# Nanobody substitutions at an interface with YhjQ

The target was the cellulose synthase operon protein YhjQ from Photobacterium.

Target sequence: MKRVAIVSLRGGAGSNTVTANLAQSLVHVQKDVLVVDADPVNVLRLHLGMPFSDTDGWASRICAAGDWHASGLESPHGVAFLPFGQLNQPLLKRFIAQREASLSELFSSLTRVKRGEEREHWQLYHLVLSDLQWLTELNPSDQFDLVLVVLMPDAISYSLLQHHMGRFEAFADTDHQAPLKFVLNQFQPETELSRDFMLVMKNELGSQLSPVVLHRDMALMDSVANLTTVQHYSPGSQAARDYQSLALWCIALLSSN

Starting nanobody, numbered sequentially along the chain: EVQLVESGGGLVQPGRSLTLSCAASGFSLSRSAAGWYRQAPGKQRELVAAIFGRFTSYADSVKGRFTISRDNAKNSIYLQMNSLRPEDTALYYCARSNRSKPLAYGVWGQGTQVTVSS

Folding the sequences together gives this model.
């Protein structure tokens, strides 16, 4: 079983889009995939076919002292997921106080999944940046296999990368921690700015930057508006090729001894 | 209309096995969470096992002894109960997720009694 954490460096970097489309590409190459959305914005579900009016989720059920397992769904295209749910401000404030305990309960419970032996299980956790601290507090036997940080080739992402570099270095210096890798999202090869910041990020991050670059592609915006992933909406698109490459890179990265 | 019908309960000795079945109509099991719950006399109803997509989850008290499974062709879920203990004695219900009312499952079966006694 493989566990991957996906976090955004900033709002609008598209980590929900990355999580949903990576999950679908992994299903396409015969992996059993579960997505856990831990972002209170609760928008990843739209990529996986959940209607706008359905606000059920694991966090909202926990806040109501309900059974969080009952929030589980499978997308029309074979991605299992646990949506975060919709919390009003009072409930969200209370949930923040118990967030780490709730995540630990899910994480522990989901390691007990039994299935057939022919497909590898992958779990993708869409987390917020502050959850990196929670990751360092996990038992050595229950670690993630990869932490993937989503950033954009722009000045704001560069500034935030510098601001948080000590956090990333502290995480990477912890023995038995998962590799921490970065991926560029919304790359626009036709603009000098995007190309320049890609070079800056490559120089800053070196081997920590994934060689796979995710292009800005209107197919991604159109796919989520149609409540699906890009592999089903526009299989011939640049974005569909990008996510296939990202899935293959993740598989190769995590196959090493 | 959505219906759930449980079967397979009975009286068994400790250490033996039972298989519970739940036949569903009016919804697809491949799309929504479904599960088994149990209620012992004088106790609250508790989750035993859940299934959603290709993933399953279990209560700690039954882990390694019980297995939930699904047969899409029969639109049914099953609970294989091995190494039964007296504390497993309860009325067993299947339930499915109600997406319109997220605080509870929306549809419950009538239950099937499991009694583990020497």
């Amino acid at each position: 079983m493989k566990r991957v954490a996906i976090v955004s460096l900033r709002g609008g970097a598209g980590s929900n889009t990355v999580t949903a489309n990576l999950a679908q590409s992994l299903v396409h190459v015969q992996k059993d995939v579960l997505v856990v959305d831990a972002d209170p914005v609760n928008v990843l579900r739209l990529h996986l076919g959940m209607p706008f009016s359905d606000t059920d989720g694991w966090a909202s059920r926990i806040c109501a002292a309900g059974d969080w397992h009952a929030s589980g769904l499978e997308s029309p295209h074979g991605v299992a997921f646990l949506p975060f749910g919709q919390l009003n401000q009072p409930l969200l404030k209370r949930f923040i106080a118990q967030r780490e305990a709730s995540l630990s309960e899910l994480f522990s419970s989901l390691t007990r999944v039994k299935r057939g032996e022919e497909r590898e299980h992958w779990q993708l956790y869409h987390l917020v940046l502050s959850d990196l601290q929670w990751l360092t507090e996990l038992n050595p036997s229950d670690q993630f296999d990869l932490v993937l940080v989503v950033l954009m080739p722009d000045a704001i992402s560069y500034s935030l990368l510098q601001h948080h570099m000590g956090r990333f270095e502290a995480f990477a210096d912890t023995d038995h921690q998962a590799p921490l890798k970065f991926v560029l999202n919304q790359f626009q090869p036709e603009t000098e700015l995007s190309r320049d910041f890609m070079l800056v990020m490559k120089n800053e991050l070196g081997s920590q930057l994934s060689p796979v670059v995710l292009h800005r592609d209107m197919a991604l915006m159109d796919s989520v508006a149609n409540l699906t992933t890009v592999q089903h909406y526009s299989p011939g698109s640049q974005a569909a090729r990008d996510y296939q490459s990202l899935a293959l890179w993740c598989i190769a990265l995590l196959s090493s001894n | 209309e959505v219906q759930l019908v449980e079967s397979g309960g009975g009286l068994v000795q400790p250490g033996r096995s039972l298989t519970l079945s739940c036949a569903a109509s009016g919804f697809s099991l491949s799309r929504s969470a479904a599960g088994w719950y149990r209620q012992a006399p004088g106790k609250q109803r508790e989750l035993v096992a859940a299934i959603f997509g290709r993933f399953t989850s279990y209560a700690d008290s039954v882990k390694g002894r019980f297995t939930i499974s699904r047969d899409n062709a029969k639109n049914s879920i099953y609970l294989q109960m091995n190494s039964l203990r007296p504390e497993d004695t309860a009325l067993y219900y299947c339930a499915r997720s109600n997406r319109s009312k997220p605080l509870a499952y929306g549809v419950w079966g009538q239950g099937t009694q499991v009694t583990v006694s020497s």

All structures and binding changes described here were computed by a model that predicts and rates each complex, and none was measured.

## CDR1 and CDR3

The first step, A33M in CDR1, was computed to be unfavorable. Neither the starting nanobody nor the variant could be placed reliably on the target, so contacts offered no explanation. The starting design remained the current lead.

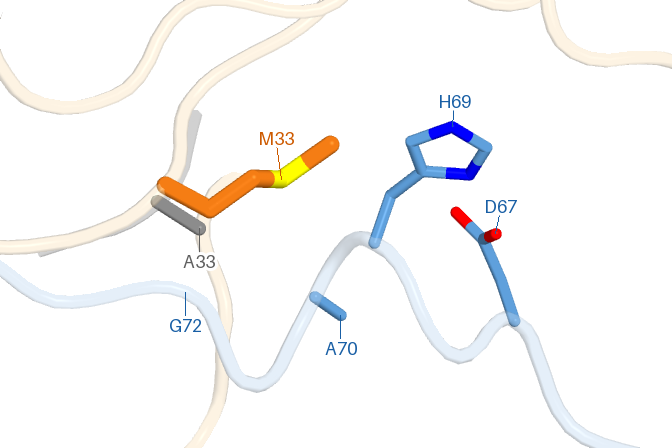
A33M with target D67, H69, A70 and G72, showing the old side chain in gray, the new one in orange and target residues in blue. Each close-up shows one of several predicted models, with close polar atoms joined by dashes; the text follows the consensus of the predictions, so the two can differ.

Y105Q in CDR3 was disfavored by the calculation. An aromatic ring gave way to a flexible amide, but the binding geometry stayed uncertain, and the substitution was dropped.

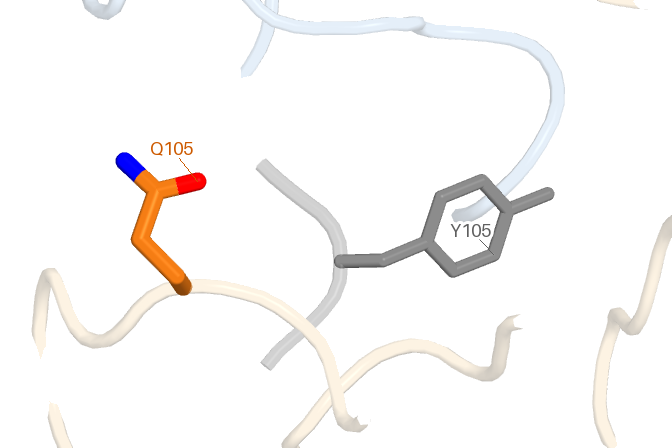
Y105Q, with the old binder laid onto the new pose and no target residue near enough to draw.

The CDR3 pair S97F+L103N was computed to be unfavorable. The model again found no dependable arrangement, and the effects of the two substitutions could not be separated.

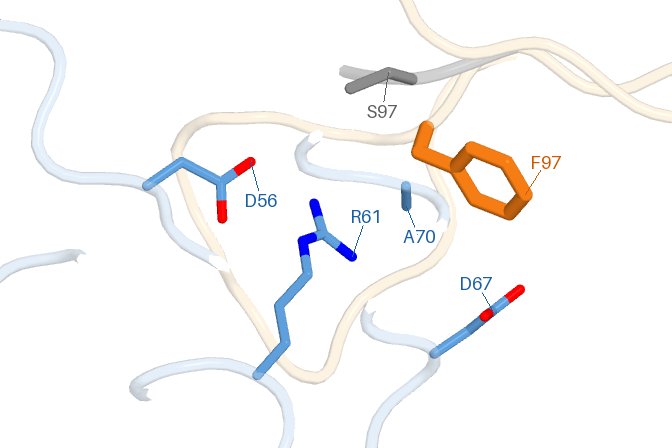
S97F with target D56, R61, D67 and A70.

R99H+A104G, also in CDR3, was favored by the calculation and became the current lead. The nanobody now adopted a well-defined position. Its H99 hydrogen-bonded to target D54 and D56 and rested against S71 and L73, while the backbone of binder G104 hydrogen-bonded to target R61. A compact imidazole may have fitted this acidic loop better than a long arginine, and glycine may have let the backbone turn toward R61. Neither substitution was tested alone, so the gain belonged to the pair.

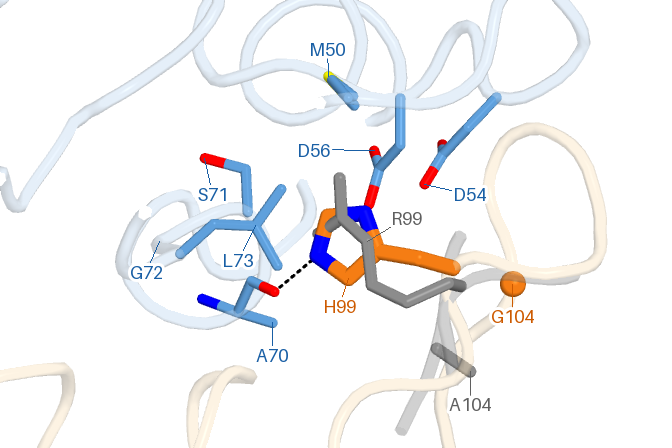
R99H+A104G with target residues including D54, D56, S71 and L73.

## Around target residues 68–72

S57V in CDR2 was computed to be strongly favorable and was carried forward. Binder S57 had hydrogen-bonded to target H69, whereas valine lay against the neighboring W68, a good match for a small hydrophobic side chain. Binder Y105 gained both a hydrogen bond and packing with H69, and binder R31 gained packing against target E74. The benefit plausibly came from covering the tryptophan while freeing the histidine for another partner.

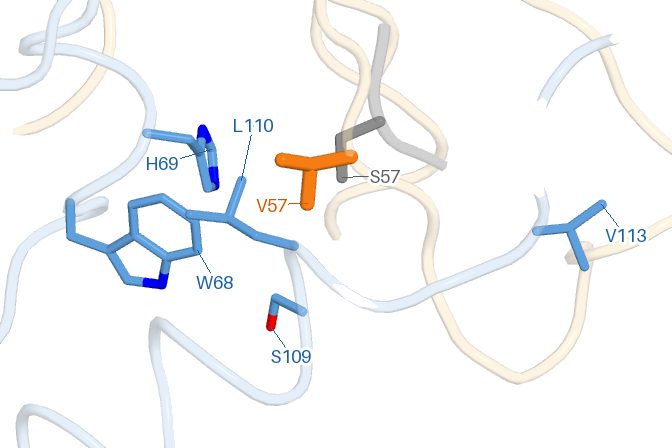
S57V with target W68, H69, S109, L110 and V113.

S97N in CDR3 was disfavored relative to this new lead. Like serine, asparagine touched target A70 and hydrogen-bonded to its backbone, and it added a bond to target D56. However, the backbone bond from binder P102 to target R61 disappeared, as did the packing of binder R31 against target E74. Accommodating the larger side chain may have cost more than the extra bond returned.

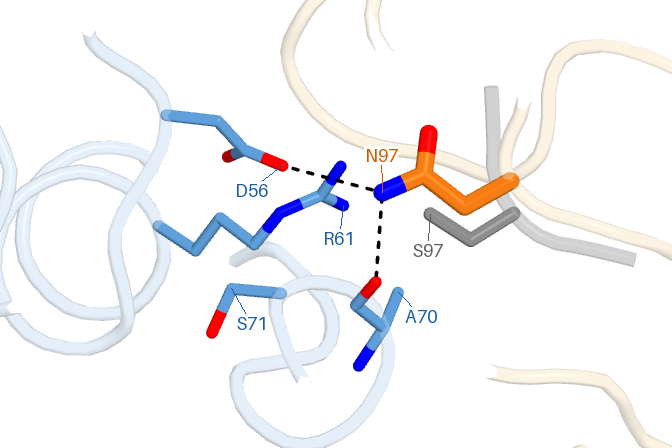
S97N with target D56, R61, A70 and S71.

For F52Y in CDR2, the computed effect was strongly unfavorable. Phenylalanine sat against target L34, G72 and L82, and tyrosine kept these contacts while also reaching H69. That target histidine gained contact with binder V57 but lost its packing with binder A50 and Y105 and its hydrogen bond to Y105. The added hydroxyl probably suited the nonpolar patch poorly and disturbed the arrangement around H69.

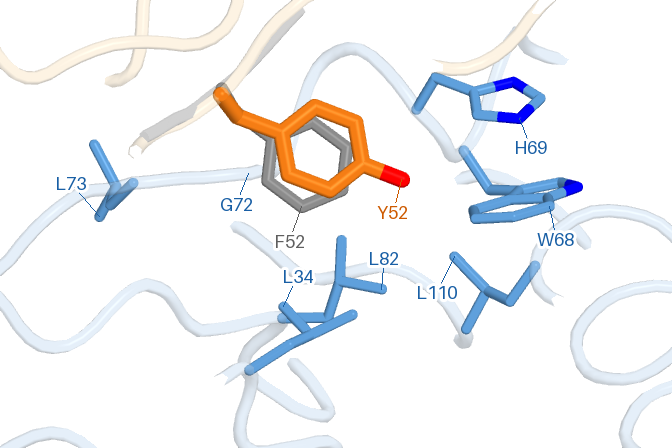
F52Y with target residues including L34, H69, G72 and L82.

N98D+Y105V in CDR3 was heavily disfavored by the calculation. Binder N98 had only grazed target R61, while Y105 had engaged target H69 and A70, and neither replacement held a stable contact. Binder R31, A50 and P102 also lost interactions, although F55 and V57 gained some. Removal of the tyrosine seemed the likelier cause, but this step did not isolate it.

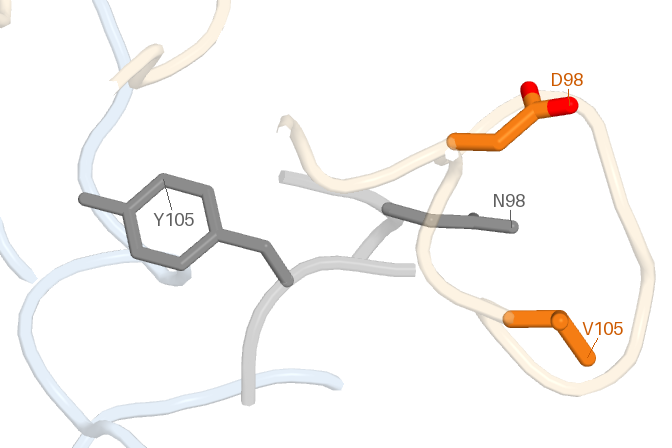
N98D+Y105V, with the old binder laid onto the new pose and no target residue near enough to draw.

## Along the target strands

R31L in CDR1 was computed to be unfavorable. Leucine preserved the main-chain hydrogen bond and packing with target E74 but lost arginine's contact with target P76. The shorter side chain may have lacked the reach to cover that proline.

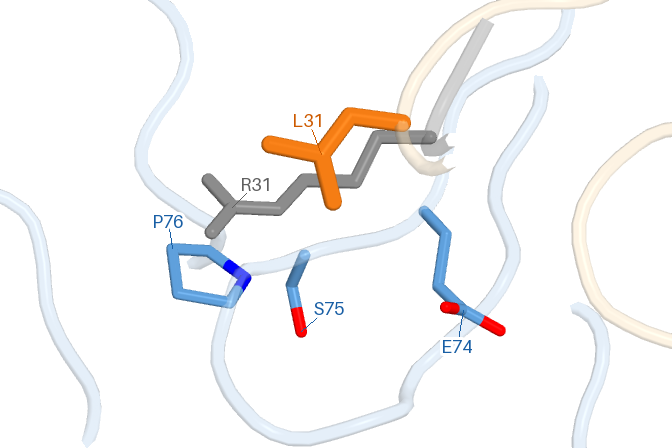
R31L with target E74, S75 and P76.

The CDR2 pair G53Y+F55A was strongly disfavored. Binder F55 had spread across target D32, V33, L34, A80 and H121, whereas alanine merely brushed V113. Binder Y53 made contacts with target D32, E74 and A80, but the nanobody shifted, and its R31, A33 and P102 lost interactions. Either the missing phenyl ring or the bulk added in place of glycine could have been responsible.

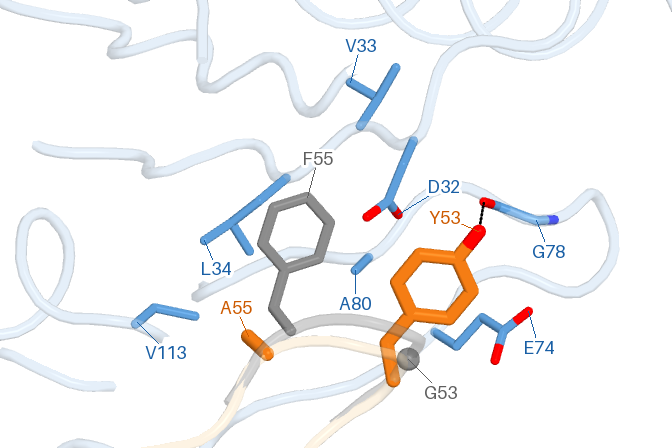
G53Y+F55A with target residues including D32, L34, E74, A80 and V113.

G53H+P102Q, spanning CDR2 and CDR3, was computed to be unfavorable. Histidine hydrogen-bonded to target E74 and packed against E74 and A80, which glycine had scarcely reached. Glutamine lost the backbone bond that proline had made to target R61. Elsewhere, binder Y37 gained packing with target D67, and binder H99 lost its bond to target D54. The cost could not be assigned to either substitution, but added contacts at position 53 again brought no net gain.

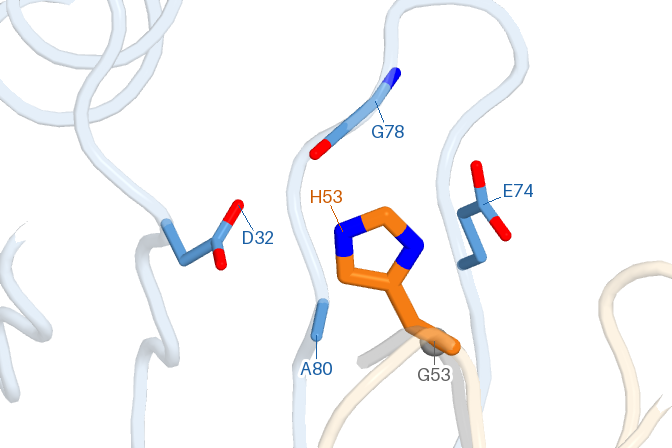
G53H with target D32, E74, G78 and A80.

## CDR3 near target R61 and H69

N98Y was disfavored by the calculation. The marginal contact of asparagine with target R61 vanished, and tyrosine found no lasting partner. Binder F52 and F55 gained packing, while binder R31 exchanged its packing against target E74 for a hydrogen bond to the S75 backbone. These mixed changes did not clearly explain the result.

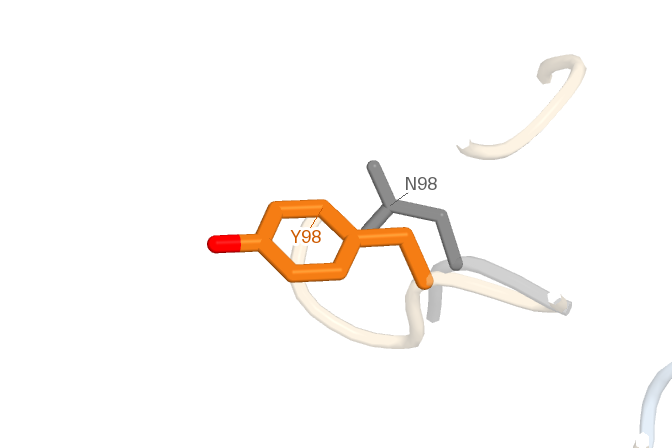
N98Y, with no target residue near enough to draw.

Y105N was computed to be strongly unfavorable. Asparagine retained neither the hydrogen bond to target H69 nor the packing against H69 and A70. The nanobody moved, and its R31, H99 and P102 lost interactions, although Y37 and V57 gained packing. This single substitution suggested that a short polar group could not stand in for the tyrosine's reach and flat surface, in keeping with the glutamine and valine variants.

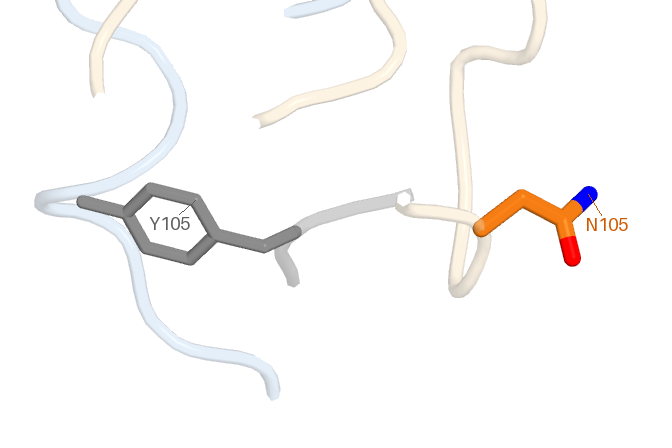
Y105N, with the old binder laid onto the new pose and no target residue near enough to draw.

K101D was computed to be favorable and entered the current lead. Lysine had made only glancing contact with target R61, whereas D101 formed a backbone hydrogen bond to it. The bonds from binder P102 to target R61 and from binder H99 to target D54 were lost. Replacing a positive charge with a negative one probably eased the approach to the arginine, although no salt bridge was seen.

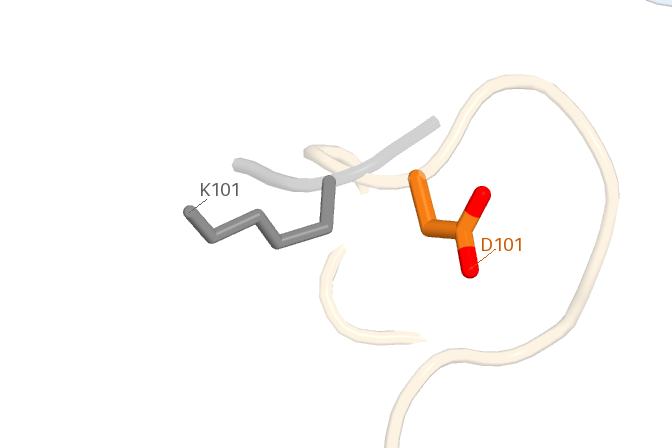
K101D, with no target residue near enough to draw.

## CDR2 and CDR1

R54S in CDR2 was computed to be neutral and was not adopted. Arginine had packed against target D32 and formed a salt bridge with it, but also lay close to the positively charged target R119. Serine only skimmed target D32, E74 and H121. The lost attraction and the relieved repulsion may have roughly canceled.

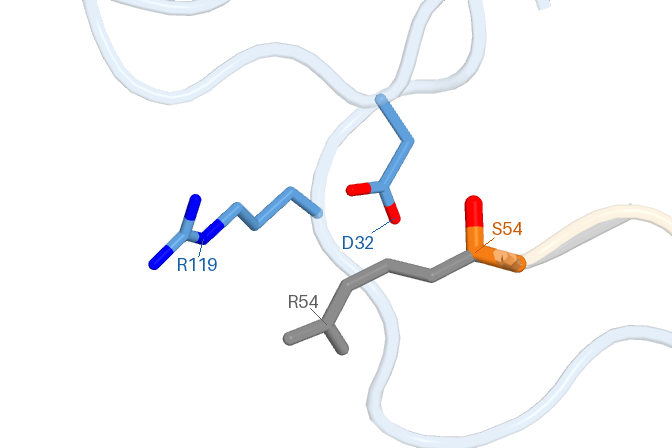
R54S with target D32 and R119.

A50P in CDR2 was strongly disfavored by the calculation. Both residues touched target H69, and the variant even gained interactions, including a main-chain bond between binder T56 and target K114. The contacts therefore did not account for the outcome. Proline restricts the backbone and lacks an amide hydrogen, so it may have strained the nanobody's own strand.

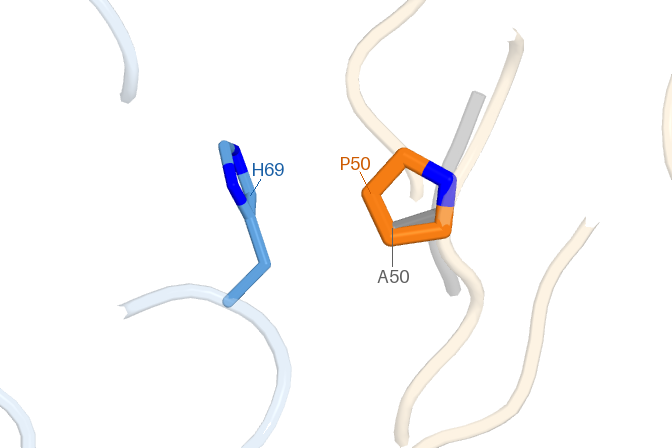
A50P with target H69.

R31F in CDR1 left predicted binding about the same, and the current lead was kept. Phenylalanine maintained the main-chain bond with target E74 and lay along E74, S75 and P76. Taken with R31L, this suggested that reaching P76 mattered more than carrying a positive charge.

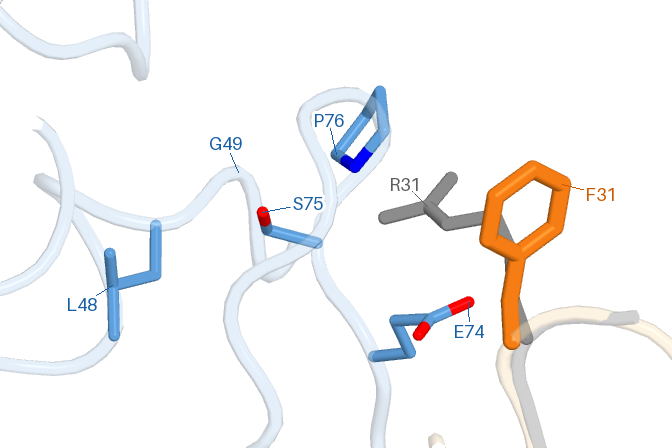
R31F with target residues including E74, S75 and P76.

## The interface as a whole

The best design carried S57V+R99H+K101D+A104G. It was strongly favored over the starting nanobody by the calculation, and its interface was predicted with confidence.

Final sequence: EVQLVESGGGLVQPGRSLTLSCAASGFSLSRSAAGWYRQAPGKQRELVAAIFGRFTVYADSVKGRFTISRDNAKNSIYLQMNSLRPEDTALYYCARSNHSDPLGYGVWGQGTQVTVSS

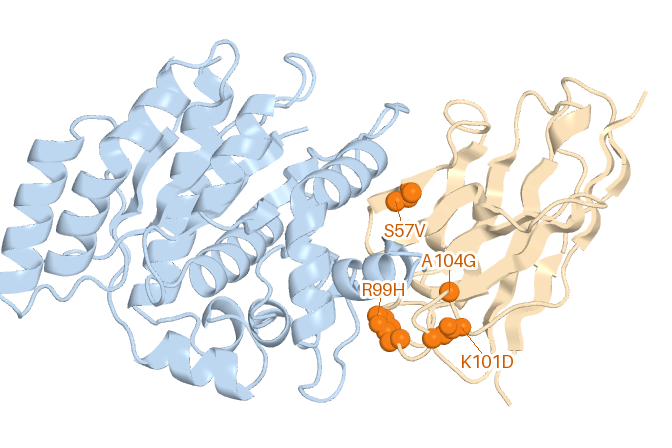
The final complex, with the target in pale blue, the binder in pale orange and side chains that differ from the start as orange spheres.

The predictions favored a binder that surrounded target W68, H69 and A70. This took a small hydrophobic V57 against W68, L47 and A50 against H69, a compact S97 at A70, and a tyrosine at 105 supplying both packing and a hydrogen bond. On the adjoining target strands, the phenyl rings of binder F52 and F55 covered the patch around L34. Binder position 31 accepted arginine or phenylalanine, both of which reached target P76, while the salt bridge at position 54 was dispensable.

Facing target D54, D56 and R61, the favored CDR3 combined H99 and G104 with an acidic residue at 101. Main-chain hydrogen bonds from binder R31, A33 and L103 to target E74, G72 and D67, respectively, completed the interface, together with a bond from framework Y37 to target D67.

The predictions argued against smaller side chains at binder position 105, a hydroxyl on F52, proline at 50, leucine at 31, and enlargement at 97 or 98. Bulky residues at 53 were also disfavored, though only tested in pairs. Added contacts generally did not improve predicted binding when they came at the expense of those around target H69.